# Supplementary Note: Sequence Changes in a 70-Residue Minibinder Against a T9SS Type A Sorting Domain

K89 is the most distinctive residue of this target site: a positively charged lysine at the end of a loop that otherwise offers greasy V86 and L87 and the bare backbone of G88. The target is the T9SS type A sorting domain-containing protein from Flavobacteriaceae. Domains of this kind mark proteins for export through the type IX secretion system. Around the loop lie the strand residues Y84, V111, L113 and K126, and a second patch formed by I33, A35 and F38.

Structures and outcomes alike are computed here; nothing has been measured in a laboratory.

Target sequence: MKKNYLLTFIALLVMHLSIGQSDLYQDSPPDFIDADRFSVEAVSDSDPDQQKEIDGFKMYPNPVTNGLLTITSNRNLTKNIRIYNVLGKEVMRTTLTTTNTLNVSTLVPGVYLLKVTEANSQSIRKLVIK

The starting binder meets this surface with three helices. Helix 1 supplies Y5, T8, Y11 and Q12, helix 2 supplies A25, Y26 and R28, and helix 3 supplies E49, L52, E53, Q56 and Y57. Each mutant below is compared with the parent, meaning the best design so far.

Starting binder sequence: QPLSYIFTILYQQNGGKFTPAQRRAYLRFARRQMRRLEREMREQGPTEELELEYEQYRAAYEEVKAELQQ

Predicted structure:
């Protein structure tokens, strides 16, 4: 079960396109990766990223203008941070434990995807760095 | 889940590389994003944020396209 993640992941990705697509890709329907076949069956039940949203999640400022991003939540626990560019390449990975401020000044201006994991919850957001 | 997150997962799982089918899918996706951003800039005027996002997708498109043509 655990080692067929790639095949299951591809199936789950098509299913993500079906369930969350209307809000998330903002665009016309997928002529992508068999999205119709994938989207129909199992995104809600088999989605490994179907974690609960982080309660009280906030990130500011967005856009970031001085290289510093504050990330808070109601529980304010340890947060694992990953930032990706528009290609999907991970460009930053770090952990916030005792502070709520992340230095992103090494990232060039642009649009990024921010993924934050706190306990068993995660939040995914568009991050704009000016 | 944002559609861009799906390509993020694929990219990470393939060791920082798309399969040929994934590359073709990414090219279609990135072109769609560029067209959306062009429309938004026509309708509400260009902003620094819209131009930055457009340029990022354009650069990613060209990078993936170059890999497909090898």
């Amino acid at each position: 079960m655990k080692k067929n993640y790639l095949l299951t992941f591809i199936a789950l990705l098509v299913m993500h396109l079906s369930i969350g697509q209307s809000d998330l890709y903002q665009d016309s329907p997928p002529d992508f990766i068999d999205a119709d076949r994938f989207s129909v069956e199992a995104v809600s039940d088999s989605d490994p990223d179907q974690q609960k949203e982080i309660d009280g999640f906030k990130m500011y400022p967005n856009p970031v203008t001085n290289g510093l991003l504050t990330i808070t939540s109601n529980r304010n626990l340890t947060k694992n941070i990953r930032i990706y560019n528009v290609l999907g390449k991970e460009v930053m990975r770090t952990t916030l434990t005792t502070t709520n401020t992340l230095n992103v000044s090494t990232l060039v201006p642009g649009v990024y995807l921010l993924k934050v994991t706190e306990a068993n919850s995660q939040s995914i957001r568009k991050l704009v760095i000016k | 889940q944002p559609l861009s997150y799906i390509f993020t997962i694929l990219y990470q799982q393939n060791g920082g590389k798309f399969t040929p089918a994934q590359r073709r899918a990414y090219l279609r996706f990135a072109r769609r994003q560029m067209r959306r951003l062009e429309r938004e800039m026509r309708e509400q005027g260009p902003t620094e944020e819209l131009e930055l996002e457009y340029e990022q997708y354009r650069a990613a498109y060209e990078e993936v396209k170059a890999e497909l043509q090898q």

## 1. Q56->M

The mutation Q56->M, in helix 3, is strongly disfavored by the calculation, so the parent stays. In the parent, the binder's Q56 lies against the target's V86, G110 and V111, and its side chain hydrogen-bonds to the backbone of V111. The mutant has no reliable predicted pose, so its new contacts cannot be described. A likely reason for the loss is that methionine, being nonpolar, cannot replace that hydrogen bond.

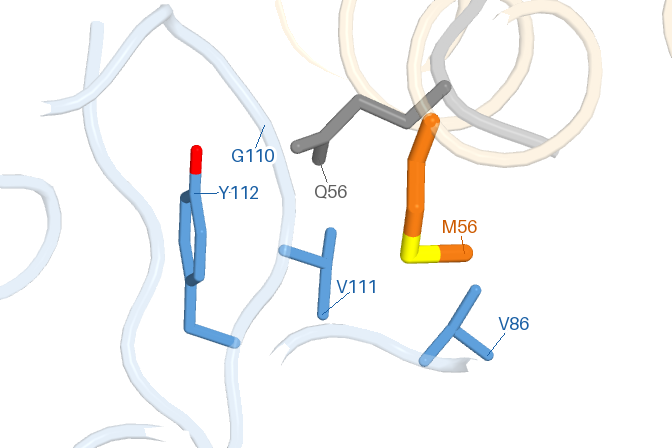
Close-up of Q56->M, with the old side chain gray, the new one orange, and target residues V86, G110, V111 and Y112 blue. The close-ups each come from a single predicted structure, whose polar contacts are dashed; only those that persist from model to model count as bonds in the text.

## 2. L3->M

For L3->M, in the loop before helix 1, the predicted effect is neutral, and the parent is kept. The binder's L3 has only a slight contact with the target's F32, and M3 has no lasting one. The modelled pose shifts, and Q12 of the binder loses its hydrogen bond to the backbone of G88. Exchanging one nonpolar side chain for another of similar size probably changes little here.

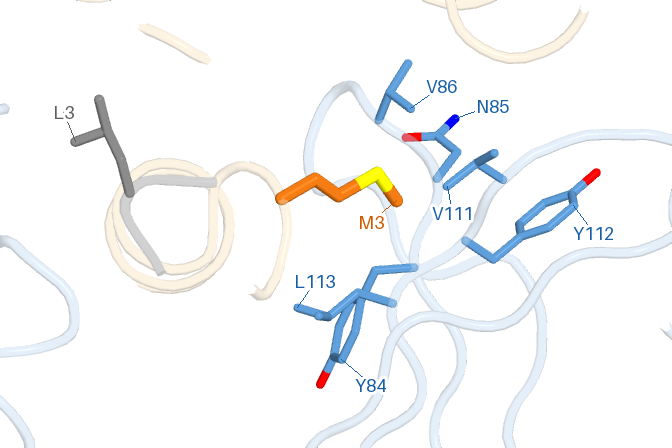
Close-up of L3->M, with the old binder laid onto the new pose and target residues Y84, N85, V86, V111, Y112 and L113 drawn.

## 3. I6->M

The calculation is indifferent to I6->M, in helix 1, and the parent again stands. Neither I6 nor M6 holds a steady contact with the target. The pose moves somewhat, and the binder's E49 gives up its contact with V128. Since both side chains are nonpolar and neither engages the target, a flat result is unsurprising.

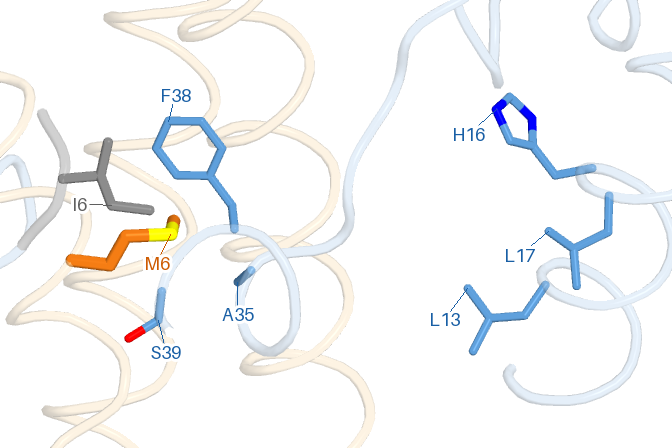
Close-up of I6->M, with target residues L13, H16, L17, A35, F38 and S39 drawn.

## 4. Y26->I

Y26->I, in helix 2, has a strongly negative predicted effect and is not carried forward. The parent's Y26 rests on the target's L87, while its side chain hydrogen-bonds to the backbone of V86. The model gives no trustworthy pose for the mutant. Isoleucine is greasy enough for L87 but has no polar group to bond with V86, which plausibly accounts for the drop.

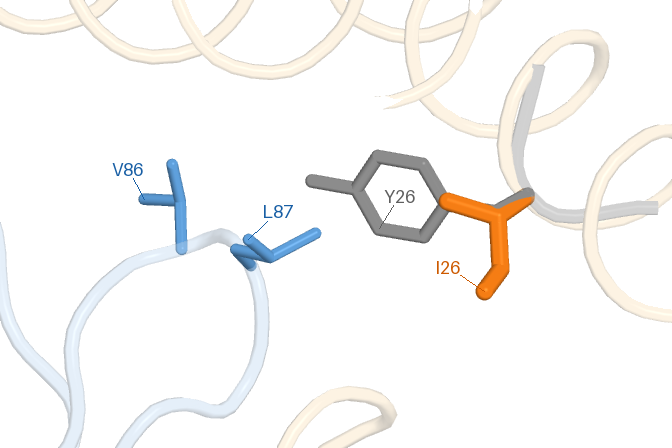
Close-up of Y26->I, with the mutant laid onto the parent's pose and target residues V86 and L87 drawn.

## 5. E53->L + A60->L

Together, E53->L and A60->L, both in helix 3, are heavily disfavored by the calculation, leaving the parent in place. The binder's E53 touches V111 and forms a salt bridge with the target's K126; A60 lies only loosely near V86 and L87. No dependable pose is predicted for the double mutant. Leucine cannot pair with K126, which may contribute, but the larger side chain at position 60 could matter too, and this mutant cannot separate them.

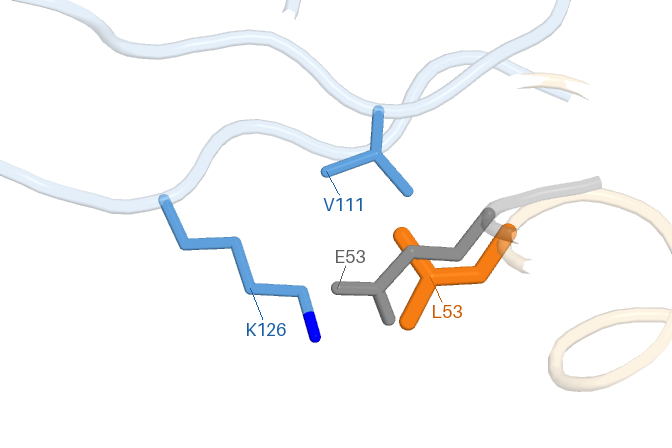
Close-up of E53->L, with the mutant laid onto the parent's pose and target residues V111 and K126 drawn.

## 6. Y11->R

The predicted effect of Y11->R, in helix 1, is positive, and this mutant becomes the parent. Both side chains lie against the target's L87, G88 and K89. R11 adds a side-chain hydrogen bond to the backbone of L87, although it also brings a positive charge close to K89. The pose shifts, and the binder's Q12 now hydrogen-bonds to Y84 rather than to the backbone of G88. The new bond to L87 perhaps outweighs the repulsion between like charges.

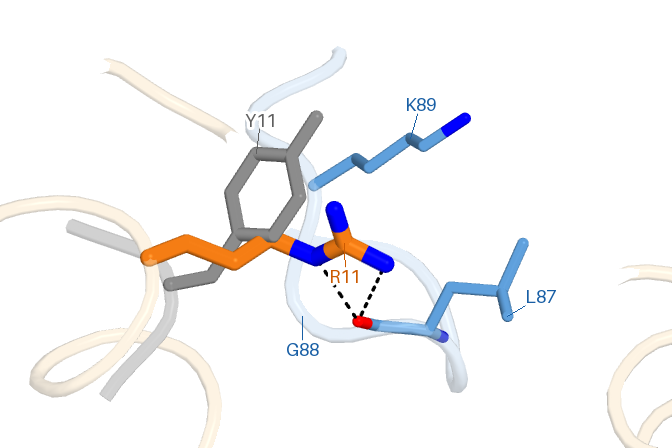
Close-up of Y11->R, with target residues L87, G88 and K89 drawn.

## 7. L10->F + F29->Y

The pair L10->F, in helix 1, and F29->Y, in helix 2, is favored by the calculation and carried forward. Neither original residue has a steady contact with the target. Afterwards F10 reaches I33 and Y29 reaches A35. As the pose adjusts, the binder's F7 also meets A35 and E63 meets L87, while Y5 lets go of L113. Added aromatic contact with the nonpolar I33 and A35 may explain the gain, but the share due to each mutation is unknown.

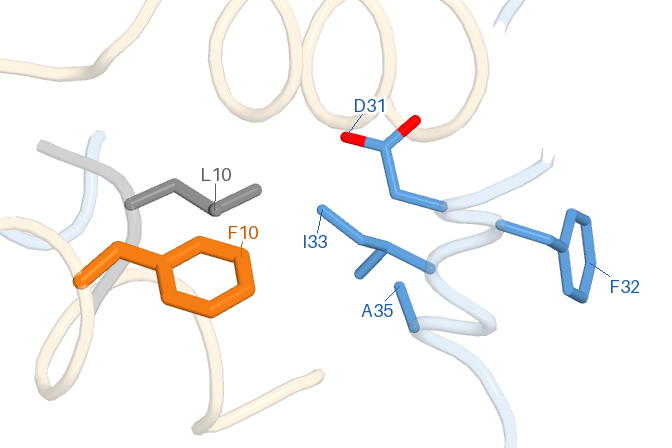
Close-up of L10->F, with target residues D31, F32, I33 and A35 drawn.

## 8. S4->R

S4->R, in the loop before helix 1, is disfavored by the calculation, so the parent remains. In the parent, the binder's S4 sits on the target's A35 and its side chain hydrogen-bonds to that residue's backbone. R4 leaves A35 for faint contacts with V86, V111, Y112, L113 and K126. The shifted pose gains a bond from T8 to the backbone of G88, but F7 loses A35. Losing the small, polar serine's bond is a plausible cause.

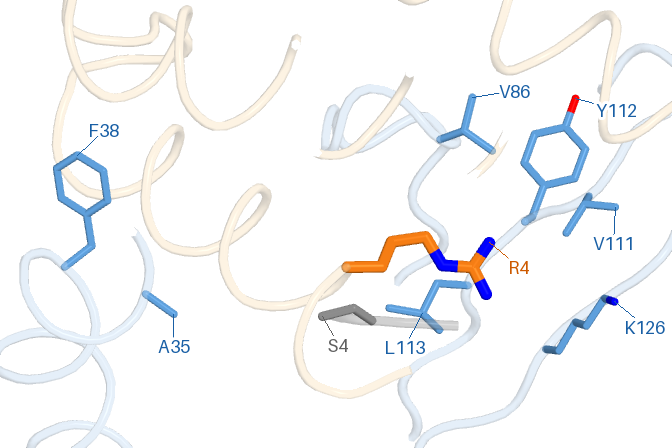
Close-up of S4->R, with target residues A35, F38, V86, V111, Y112, L113 and K126 drawn.

## 9. Y26->M + L52->S

A large negative effect is predicted for Y26->M, in helix 2, combined with L52->S, in helix 3; the parent is unchanged. Its Y26 touches V86 and L87 and hydrogen-bonds to the backbone of V86, while L52 covers the target's P109 and G110. The mutant's pose is too uncertain to read. Methionine, like isoleucine in mutant 4, cannot supply the tyrosine's hydrogen bond, though the smaller, polar S52 may also be costly.

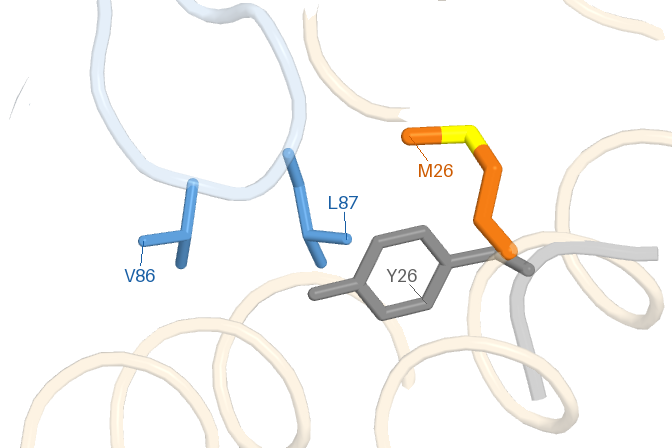
Close-up of Y26->M, with target residues V86 and L87 drawn.

## 10. Y57->E

Y57->E, in helix 3, is disfavored by a wide margin in the calculation, and the parent is retained. The binder's Y57 lies against the target's V86. With glutamate there, the model no longer settles on a credible pose. A charged side chain is probably a poor partner for nonpolar V86.

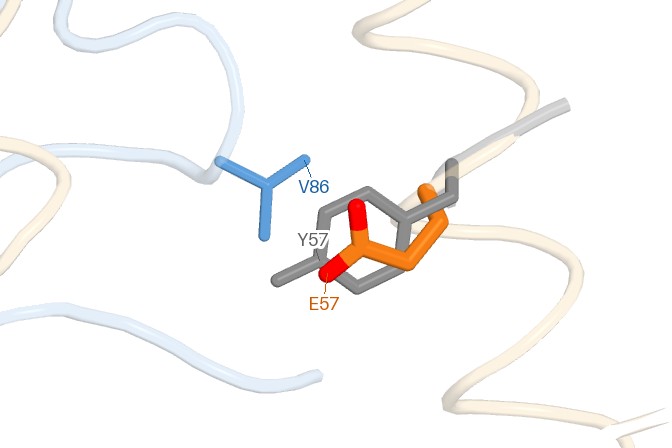
Close-up of Y57->E, with the mutant laid onto the parent's pose and target residue V86 drawn.

## 11. S4->P

With S4->P, the predicted effect is negative, and the parent stays. This is the same loop position as in mutant 8. P4 makes no steady contact with the target, so both the touch on A35 and the hydrogen bond to its backbone disappear. The binder's Y5 gains Y84 and L113 as the pose shifts, evidently without making up the difference. Proline's side chain has no polar group to restore the bond, a likely part of the loss.

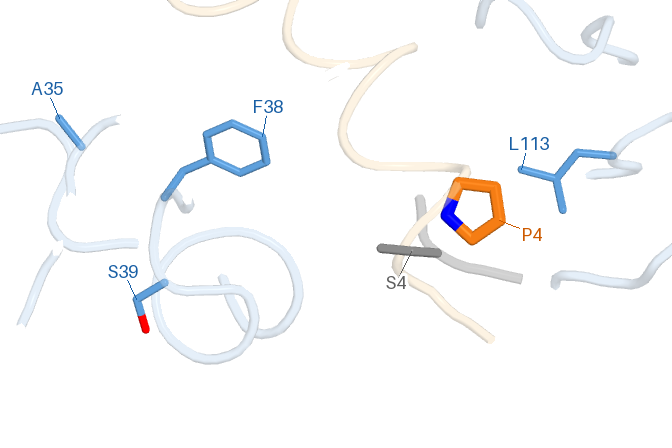
Close-up of S4->P, with target residues A35, F38, S39 and L113 drawn.

## 12. Y57->F

Y57->F is favored by the calculation and becomes the new parent. Like Y57, F57 rests on the target's V86, and no other contact changes. The mutation removes only a hydroxyl group, so a fully nonpolar ring may suit V86 slightly better, although the contacts alone do not show why the gain appears.

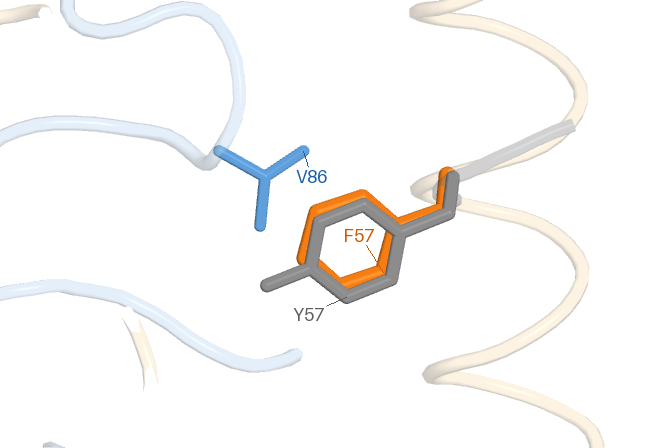
Close-up of Y57->F, with target residue V86 drawn.

## 13. E63->R

The calculation disfavors E63->R, in helix 3, and the parent is kept. The binder's E63 touches L87 and forms a salt bridge with the target's K89. R63 still touches L87, but now sets a positive charge near K89, and T8 of the binder loses its contact with G88. Trading attraction for repulsion is the probable reason.

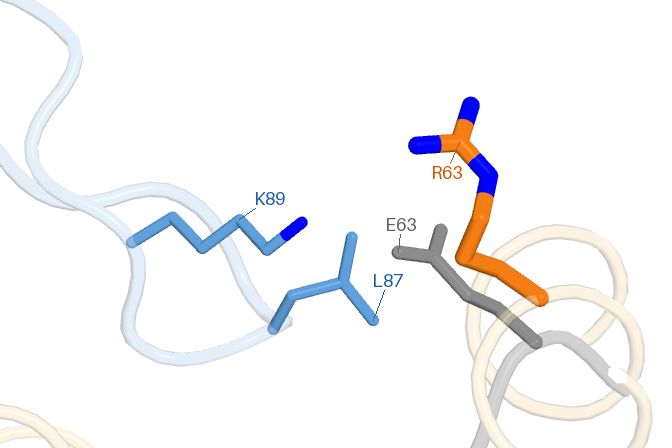
Close-up of E63->R, with target residues L87 and K89 drawn.

## 14. Q56->M

Tried again on the improved parent, Q56->M once more has a strongly negative predicted effect and is dropped. This time the pose is readable. M56 keeps the target's G110 and V111 but loses V86 and the hydrogen bond to the backbone of V111. The binder's T8 also leaves G88, while the backbone of Q1 gains a hydrogen bond to K126. The missing polar group again offers the simplest explanation.

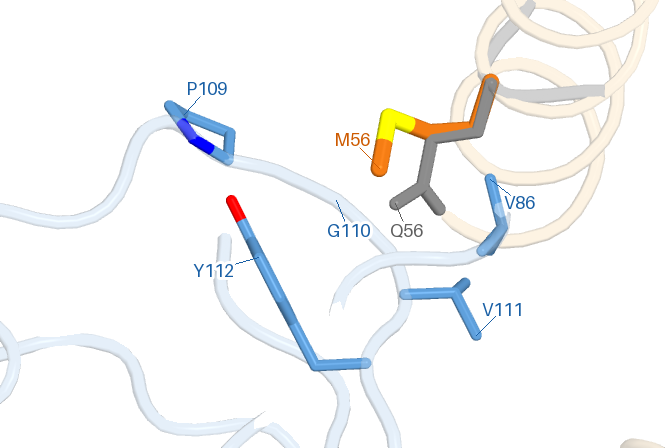
Close-up of Q56->M, with the old binder laid onto the new pose and target residues V86, P109, G110, V111 and Y112 drawn.

## 15. T8->V + R11->Y

T8->V with R11->Y, both in helix 1, is disfavored by the calculation, and the parent holds. V8 keeps the target's Y84 and G88. Y11 retains K89 but loses G88 and the hydrogen bond to the backbone of L87. In the shifted pose, the binder's S4 also loses A35, and L3 loses K126, while F18 gains L87. The lost bonds may matter, but this mutant alone cannot assign blame.

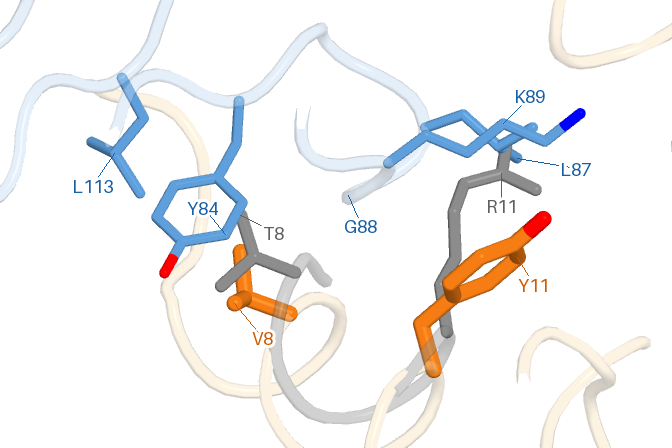
Close-up of T8->V + R11->Y, with target residues Y84, L87, G88, K89 and L113 drawn.

## 16. P2->I + R28->K

For P2->I, in the first loop, plus R28->K, in helix 2, the predicted effect is strongly negative, and the parent survives. P2 touches the target's S39, whereas I2 has no steady contact. R28 only grazes D31 and I33, and K28 only grazes F32. The pose shifts: the binder's S4 loses its bond to the backbone of A35, and L3 loses L113 and K126, while Y5 gains L113 and Q1 gains K126. These contacts do not clearly explain so large a drop, nor which mutation drives it.

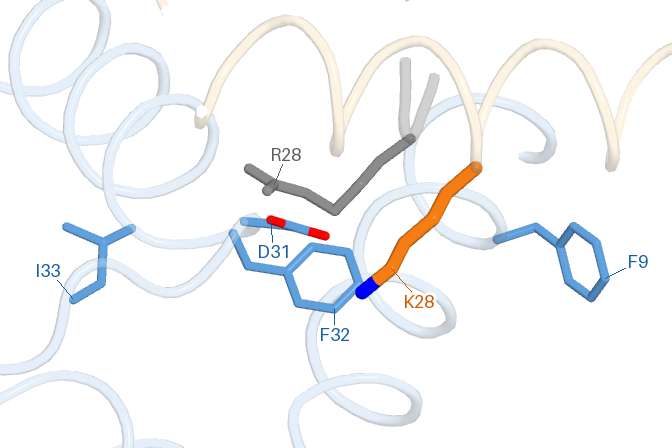
Close-up of R28->K, with target residues F9, D31, F32 and I33 drawn.

## 17. T8->V

On its own, T8->V has a positive predicted effect and replaces the parent. V8 touches the target's Y84 and G88 just as T8 does. Valine is close to threonine in size but lacks the hydroxyl, so a less polar side chain may suit this spot; the contacts themselves show no difference. The result also suggests that R11->Y, or its combination with T8->V, is what hurts mutant 15.

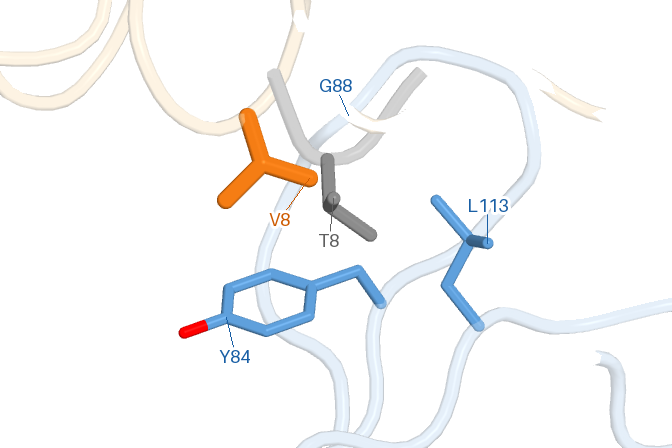
Close-up of T8->V, with target residues Y84, G88 and L113 drawn.

## The final design

Mutant 17 is the overall best, predicted to be far better than the starting design. It carries T8->V, L10->F, Y11->R, F29->Y and Y57->F, and its modelled interface is confident.

Final binder sequence: QPLSYIFVIFRQQNGGKFTPAQRRAYLRYARRQMRRLEREMREQGPTEELELEYEQFRAAYEEVKAELQQ

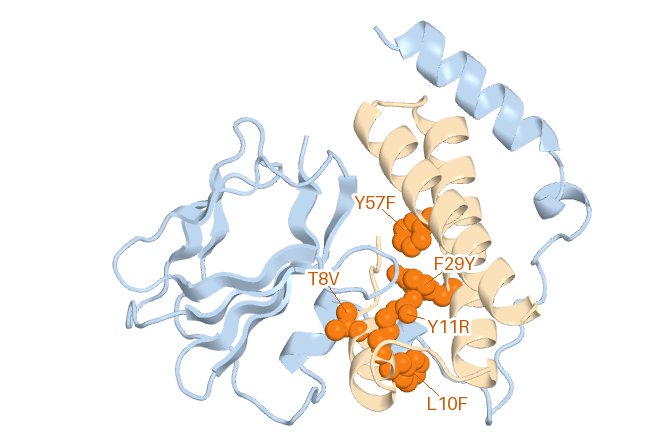
The whole final complex, with the target pale blue, the binder pale orange, and side chains that differ from the start shown as orange spheres.

## What this target wants from a binder

The predictions favor side chains that hydrogen-bond to the target's exposed backbone while covering its greasy surface. Q56 at V111 is the clearest case, since methionine fails there twice. Y26 does the same at V86: isoleucine fails alone, and methionine fails alongside L52->S. At position 4, small, polar serine serves A35 better than arginine or proline.

Near K89, position 63 wants a negative charge. Position 11 nevertheless favors arginine over tyrosine, perhaps through its bond to the backbone of L87, so a like charge nearby is not always fatal. Against V86, position 57 wants an aromatic, nonpolar side chain: phenylalanine beats tyrosine, and glutamate fares badly. Position 8 favors valine over threonine beside Y84 and G88.

Other lessons are less certain. Aromatic residues at 10 and 29 help as a pair, near I33 and A35. Keeping E53 opposite K126 is sensible chemistry, but its only test also changed A60. The separate roles of P2, R28 and L52 remain unresolved, while positions 3 and 6 tolerated methionine in the starting design. Above all, the predictions advise against giving up a hydrogen bond to the target's backbone merely to add a greasy side chain.